Researcher: A phenylalanine in a loop is the only aromatic residue at this site on a glutaredoxin from Paenibacillaceae.

The target sequence: MTLSAKVEVFVDGSPRCEDVVRQVKELACSKCEVIVYNLNDPISIANMANKASDYGIENFPAVTINGKLVEIDKLKNVKASHS

The starting 94-residue minibinder: NEEEEEEIILEIFLEFIEEVIKEIVEVVRVFREKGENKEKKKELAKEIEKDLKKRLDILEKLAKKVGEEDKKELKEVANMIKGLGKIVKMILKN

This is the structural model for those sequences.
């Protein structure tokens, strides 16, 4: 039973995406790995390109947990329920 | 020889990928700062998509000519090219 997770955030650098990054970092447990891929960074673009099809990413911003796409609206609802 | 040709071709495609990534970074930087140039952003993104499609077609033809061990590397490059095309489409939505 592992409580840690790999959380990947795919963003384009807009203020809206930065808000999502902040929300994810607030929700992630201390042992979760949070990785942010930004279009301003060439290495991030390479990682995004490798993962976009397999993860089913269609829009910025996007969040995946262990490679599974998560609906951002549901993250807000989960936070409200479990706070 | 065939092995040498495959290595040269893969290197050329890796250099192409690096160039496309730099172009994407520049498109994002310029158009985030100058949002009113949506038509120019669209033109540049379409040129990138066209170049990506041409390279993918070439890669698929090369994959038919290479040995099994080299097909894996060509497939990884092809997947990267497809992924870059998807990122360009996502940029156009914004």
């Amino acid at each position: 039973m592992t409580l840690s997770a790999k959380v990947e955030v795919f963003v384009d650098g807009s203020p809206r995406c930065e808000d999502v990054v902040r929300q994810v970092k607030e929700l992630a447990c201390s042992k979760c790995e949070v990785i942010v891929y930004n279009l301003n960074d060439p290495i991030s673009i390479a990682n995004m390109a490798n993962k976009a099809s397999d993860y089913g990413i269609e829009n910025f911003p996007a969040v995946t947990i262990n490679g599974k796409l998560v609906e951002i609206d549901k993250l807000k609802n989960v936070k409200a329920s479990h706070s | 020889n065939e092995e040498e040709e495959e290595e040269i071709i893969l290197e050329i495609f890796l250099e192409f990928i690096e160039e496309v990534i730099k172009e994407i970074v520049e498109v994002v930087r310029v158009f985030r700062e100058k949002g009113e140039n949506k038509e120019k952003k669209k033109e540049l993104a379409k040129e990138i998509e066209k170049d990506l499609k041409k390279r993918l077609d070439i890669l698929e033809k090369l994959a038919k000519k290479v040995g099994e061990e080299d097909k894996k590397e060509l497939k990884e490059v092809a997947n990267m090219i497809k992924g870059l095309g998807k990122i360009v489409k996502m940029i156009l939505k914004n």

How do they meet?

Modeller: Every structure and binding outcome here is a computational prediction, not a measurement. Binder helices 1 and 3 lie against a helical stretch of the target, P42 to D54, and nearby loops, including the one carrying that phenylalanine, F60.

Researcher: Mutations always name binder residues, and their contacts are target residues. In I21T/I24L/V28I/M90L, the original I21 rests on P42, I45 and A46, I24 on I45, V28 on L39, and M90 on the I57 to F60 loop. Does this weaken or strengthen the grip?

Modeller: It weakens the predicted grip greatly, leaving no reliable bound arrangement. A small, polar threonine may cover the hydrophobic patch poorly, but any of these mutations could contribute.

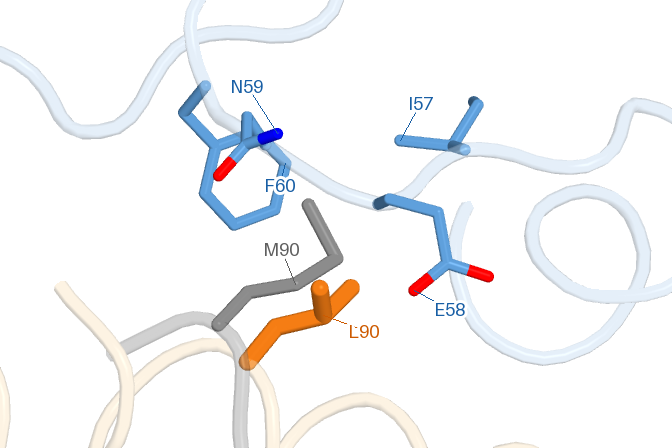
M90L beside target I57, E58, N59 and F60, with the old side chain gray, the new one orange and target residues blue. Each close-up shows one of several predicted models, with close polar atoms joined by dashes; the text goes by what most predictions agree on, which may be fewer bonds.

Researcher: K86 touches A52, hydrogen-bonds to the I57 backbone and forms a salt bridge with E58, on the loop M90 covers. Is K86T/M90L a good or bad idea?

Modeller: A bad one, as predicted binding drops. T86 keeps only A52, and L90 loses N59, though binder R32 gains contact with G13. Branched leucine may follow the loop less well than flexible methionine, but its effect is not isolated.

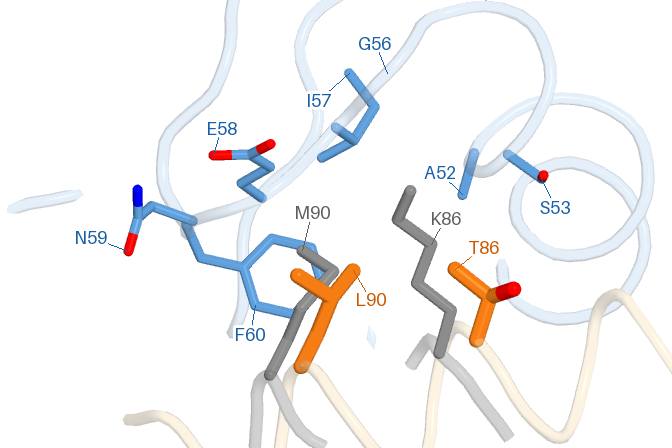
K86T/M90L with target A52, S53 and G56 through F60.

Researcher: I21V/V28A/G83Y shrinks the side chains on the P42 patch and L39, and enlarges a glycine that grazes A49. Is it expected to enhance or reduce affinity?

Modeller: It is expected to reduce it sharply, and no dependable complex emerges. Lost hydrophobic contact and crowding by tyrosine are both plausible causes.

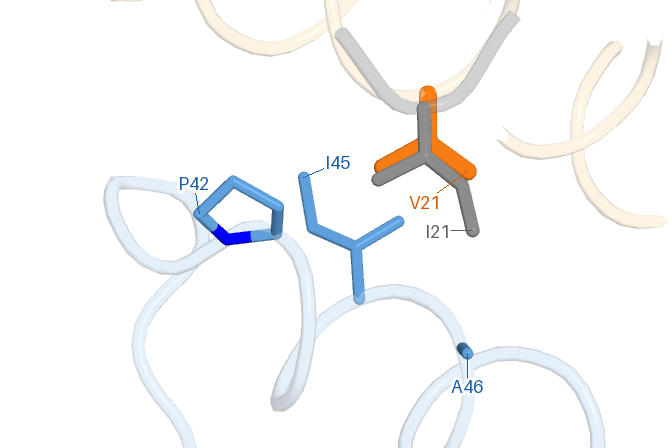
I21V beside target P42, I45 and A46.

Researcher: R32 hydrogen-bonds to N40, and M90 lies along I57 to F60. How would R32N/M90V change the interaction?

Modeller: It would weaken it, by prediction. N32 bonds to the D12 backbone instead, and V90 loses I57. Binder K86 and K93 also lose their polar links to that loop, so the shorter valine may let this end of helix 3 shift.

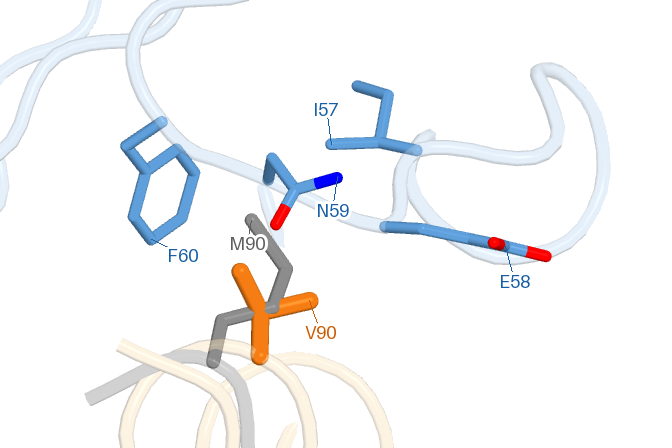
M90V beside target I57 through F60.

Researcher: I21Q/R32Y/M90Q replaces the residues meeting the P42 patch, N40 and the F60 loop, respectively. Is it likely to strengthen binding?

Modeller: No, predicted binding is far weaker, with no trustworthy placement. Glutamine approaches methionine in length, but burying an amide without hydrogen-bond partners is costly, which could matter at both 21 and 90.

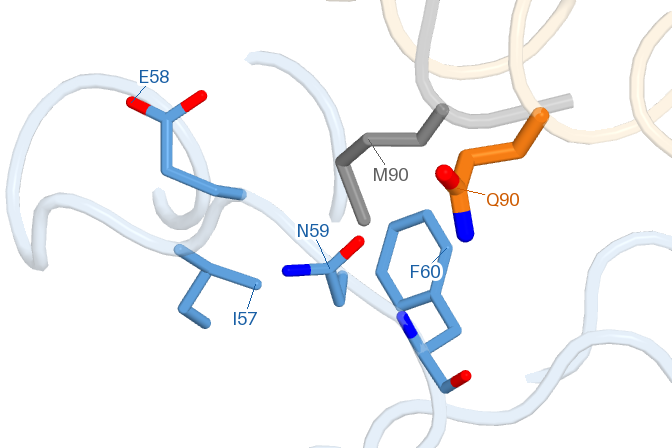
M90Q beside target I57 through F60.

Researcher: I24 touches I45, N79 brushes A49, and M90 covers the F60 loop. Briefly, how does I24V/N79V/M90N change binding?

Modeller: It severely erodes modelled binding, and the binder's position becomes uncertain. Short, polar asparagine is plausibly a poor substitute for methionine, although the valines may contribute.

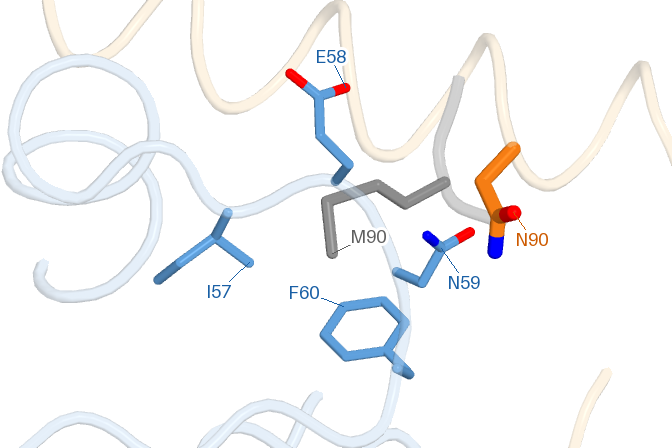
M90N laid onto the earlier design's pose, beside target I57 through F60.

Researcher: I21 sits on P42, I45 and A46, while K93 hydrogen-bonds to the E58 backbone. Does I21W/K93N loosen or tighten the grip?

Modeller: It loosens the predicted grip drastically, with no convincing complex. Tryptophan may be too bulky for the patch, and asparagine may fall short of E58.

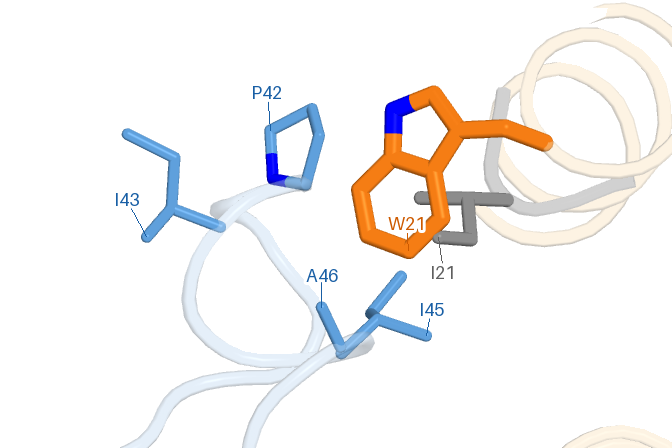
I21W beside target P42, I43, I45 and A46.

Researcher: V25 touches P42, K86 engages A52, I57 and E58, and I91 touches L39. Is V25I/K86L/I91L good or bad for binding?

Modeller: Neither, really. Predicted binding holds steady, so the start remains the running best. I25 adds N40 and I45, L86 lies on A52 and S53 without lysine's polar links, and L91 keeps L39. Binder M80 gains N50, while R32 loses its bond to N40. Gains and losses may cancel.

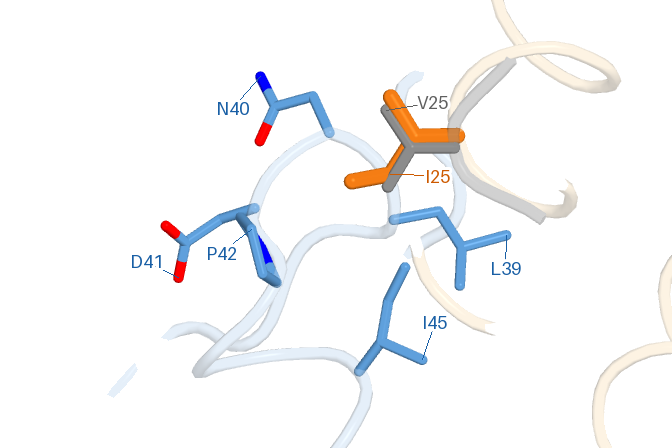
V25I beside target L39 through P42 and I45.

Researcher: V25A/K86R/K93Q/N94Y alters the contact with P42, both lysines' links to E58, and N94's hydrogen bond to D12. Should I expect higher or lower affinity?

Modeller: Expect much lower affinity. The complex is too uncertain to read contacts from, so the cause is unresolved, though alanine offers P42 less surface.

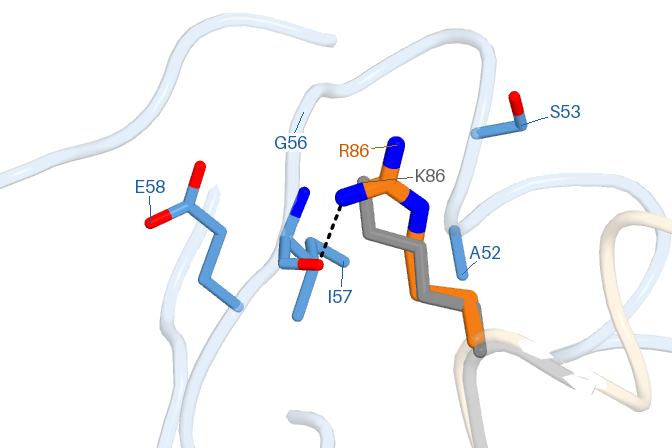
K86R beside target A52, S53, G56, I57 and E58.

Researcher: I24 meets I45, I87 meets M48, and K93 bonds to the E58 backbone. What would I24V/I87L/K93S do to the interaction?

Modeller: It would weaken it greatly in the prediction, leaving no clear binding position. Even conservative swaps change side-chain shape, and serine probably cannot reach as lysine does, but these effects cannot be separated.

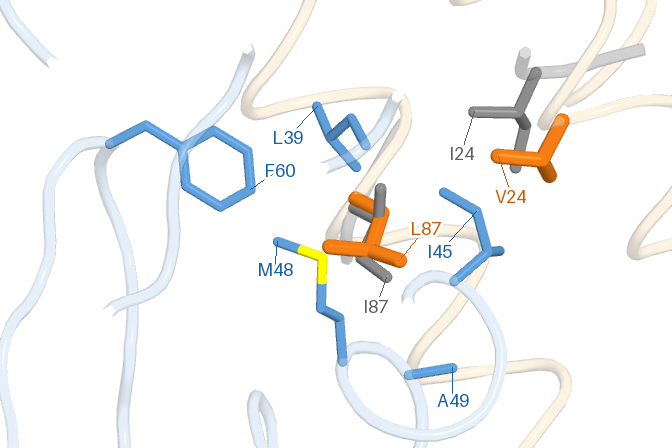
I24V/I87L with target L39, I45, M48, A49 and F60.

Researcher: V28 rests against L39, and R32 hydrogen-bonds to N40. Is V28N/R32Q likely to strengthen binding?

Modeller: Yes, it is predicted to, and this candidate becomes the running best. N28 keeps L39, Q32 touches S14, and both hydrogen-bond to the D12 backbone. Loops often leave backbone groups free to pair with side-chain amides, which may explain the gain. The credit belongs to the pair.

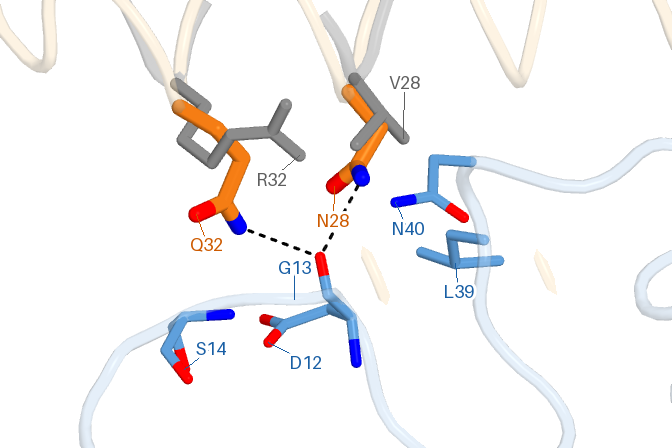
V28N/R32Q with target D12, G13, S14, L39 and N40.

Researcher: In that design, V25 touches N40 and P42, N79 has no lasting contact, and K86 still engages A52, I57 and E58. What does V25M/N79K/K86I do?

Modeller: It boosts predicted binding, and all three mutations join the running best. M25 lies on P42 and I45. K79 bonds to the N50 backbone and forms a salt bridge with D54, while I86 gives up the loop links and rests on A52 and S53. Binder M80 and I87 also gain A49. Together, these suggest a closer fit along the target's helix.

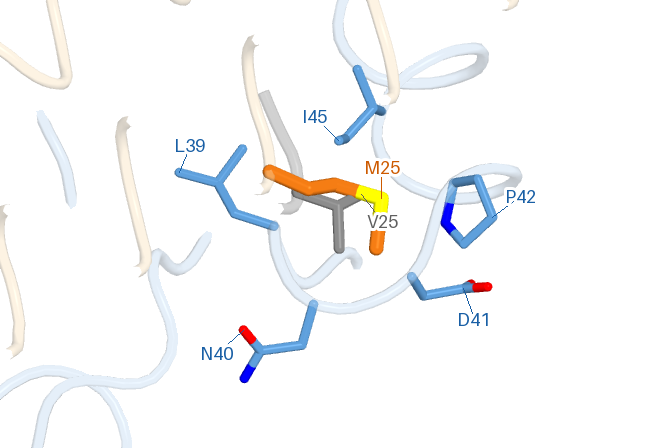
V25M beside target L39 through P42 and I45.

Researcher: N1S/L14R/E23Q/K41A changes the binder's N-terminus and helices 1 and 2, at positions without persistent target contact. Does it weaken or strengthen the grip?

Modeller: It strengthens the computed grip, and this candidate becomes the running best. The new residues make no persistent contact either, so the contacts do not explain the gain.

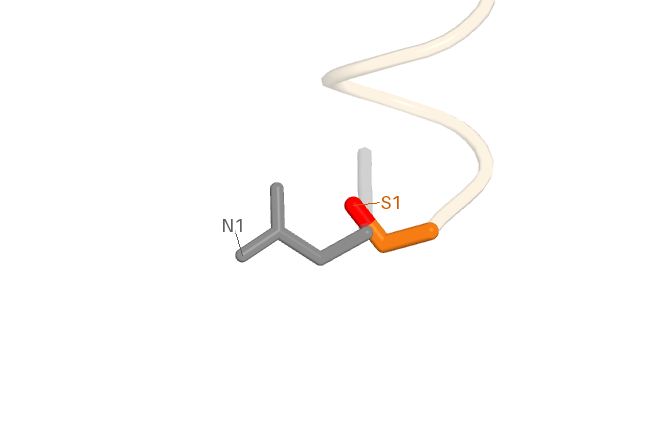
N1S with the old binder laid onto the new pose and no target residue close enough to draw.

Researcher: Now M25 touches N40, P42 and I45, K79 pairs with D54, G83 skims A49 and A52, and I86 meets A52 and S53. Is M25N/K79H/G83Y/I86L a good or bad idea?

Modeller: A bad one. Predicted binding falls steeply, with no credible complex. Histidine is usually uncharged and may forfeit the salt bridge, asparagine is less hydrophobic than methionine, and tyrosine may again crowd the target's helix.

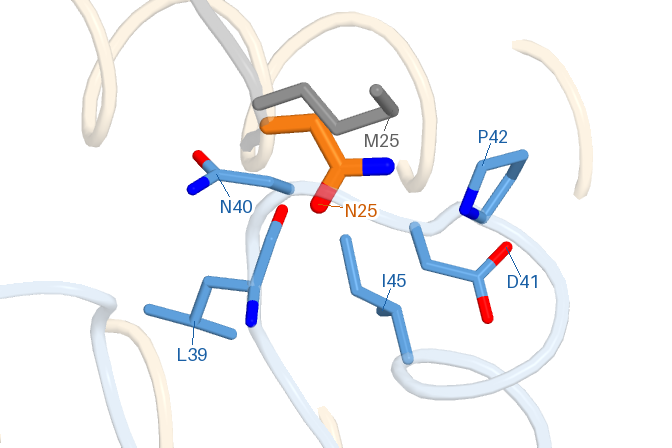
M25N laid onto the earlier design's pose, beside target L39 through P42 and I45.

Researcher: M80 lies against A46, A49 and N50, while binder K46 and D51, on helix 2, have no stable target contact. Is K46E/D51L/M80Q expected to enhance or reduce affinity?

Modeller: It is expected to do neither, so the running best stands. Q80 keeps only N50, and E46 and L51 stay out of the interface. Methionine's contacts with the alanines may be dispensable.

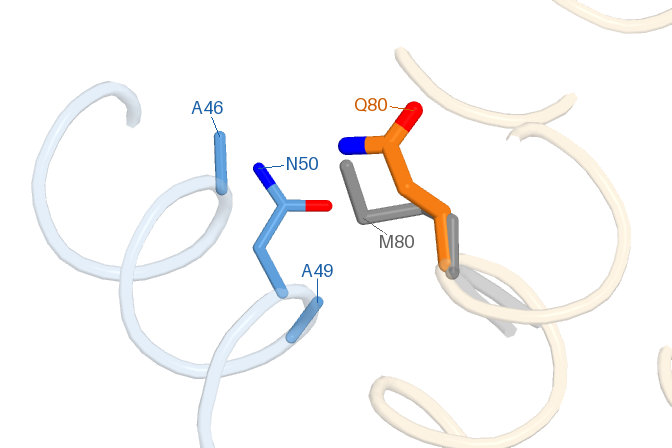
M80Q beside target A46, A49 and N50.

Researcher: E19R/M80Q/L92K replaces the same methionine, plus residues on helices 1 and 3 that do not engage the target. How would the interaction change?

Modeller: The prediction is that it would hardly change, and the mutations are not kept. Q80 again touches only N50, and neither R19 nor K92 finds a steady partner.

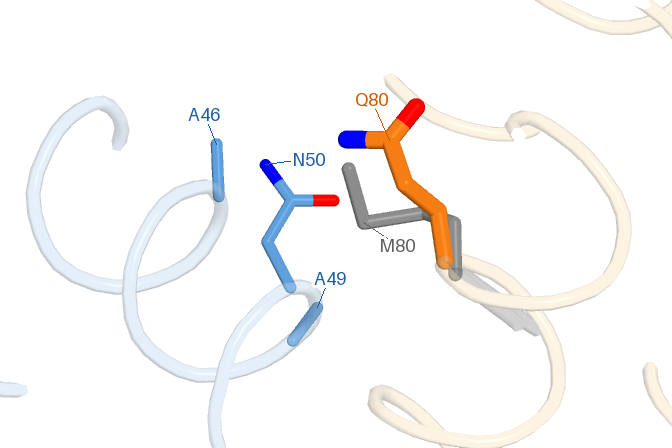
M80Q with target A46, A49 and N50.

Researcher: N37E/M80Q/L92K combines those mutations at 80 and 92 with one at binder N37, outside the interface on helix 2. Is stronger binding likely?

Modeller: No, it is predicted to be neutral, and the running best stays. Q80 retains N50, while E37 and K92 make no regular contact. Similar results with different companions suggest that position 80 tolerates glutamine.

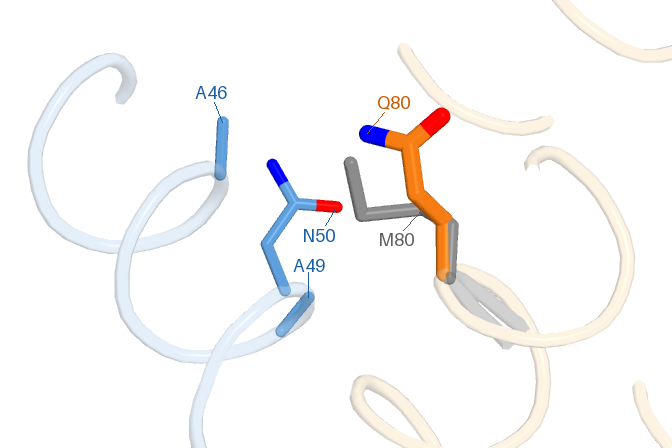
M80Q shown near target A46, A49 and N50.

Researcher: Which design is best overall?

Modeller: The one carrying V28N/R32Q, V25M/N79K/K86I and N1S/L14R/E23Q/K41A. Its predicted binding is far better than the start's, and its interface is modelled with confidence.

Its sequence: SEEEEEEIILEIFREFIEEVIKQIMEVNRVFQEKGENKEKAKELAKEIEKDLKKRLDILEKLAKKVGEEDKKELKEVAKMIKGLGIIVKMILKN

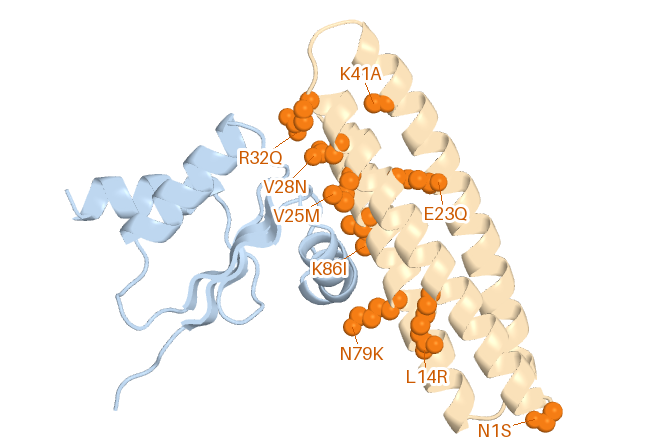
The final complex, with the target pale blue, the binder pale orange and side chains that differ from the start as orange spheres.

Researcher: What does this target want from a binder?

Modeller: The predictions favor a hydrophobic center with polar edges. On binder helix 1, I21 and M25 cover the target's P42 and I45. On helix 3, L84, I86 and I87 cover M48, A49, A52 and S53, I91 meets L39, and flexible M90 follows the loop from I57 to F60.

At the edges, they favor amides at binder positions 28 and 32 for the D12 backbone, and lysine at 79 for D54, though these arrive in groups and none earns credit alone. Binder K93 and N94 keep their hydrogen bonds to the E58 backbone and to D12. Position 86 can do without a salt bridge, and 80 accepts methionine or glutamine.

The predictions argue against replacing binder I21, M90 or K93, putting tyrosine at 83, or making 25 small or polar. Every candidate with such a mutation has weaker predicted binding, although each also carries other mutations that may share the blame.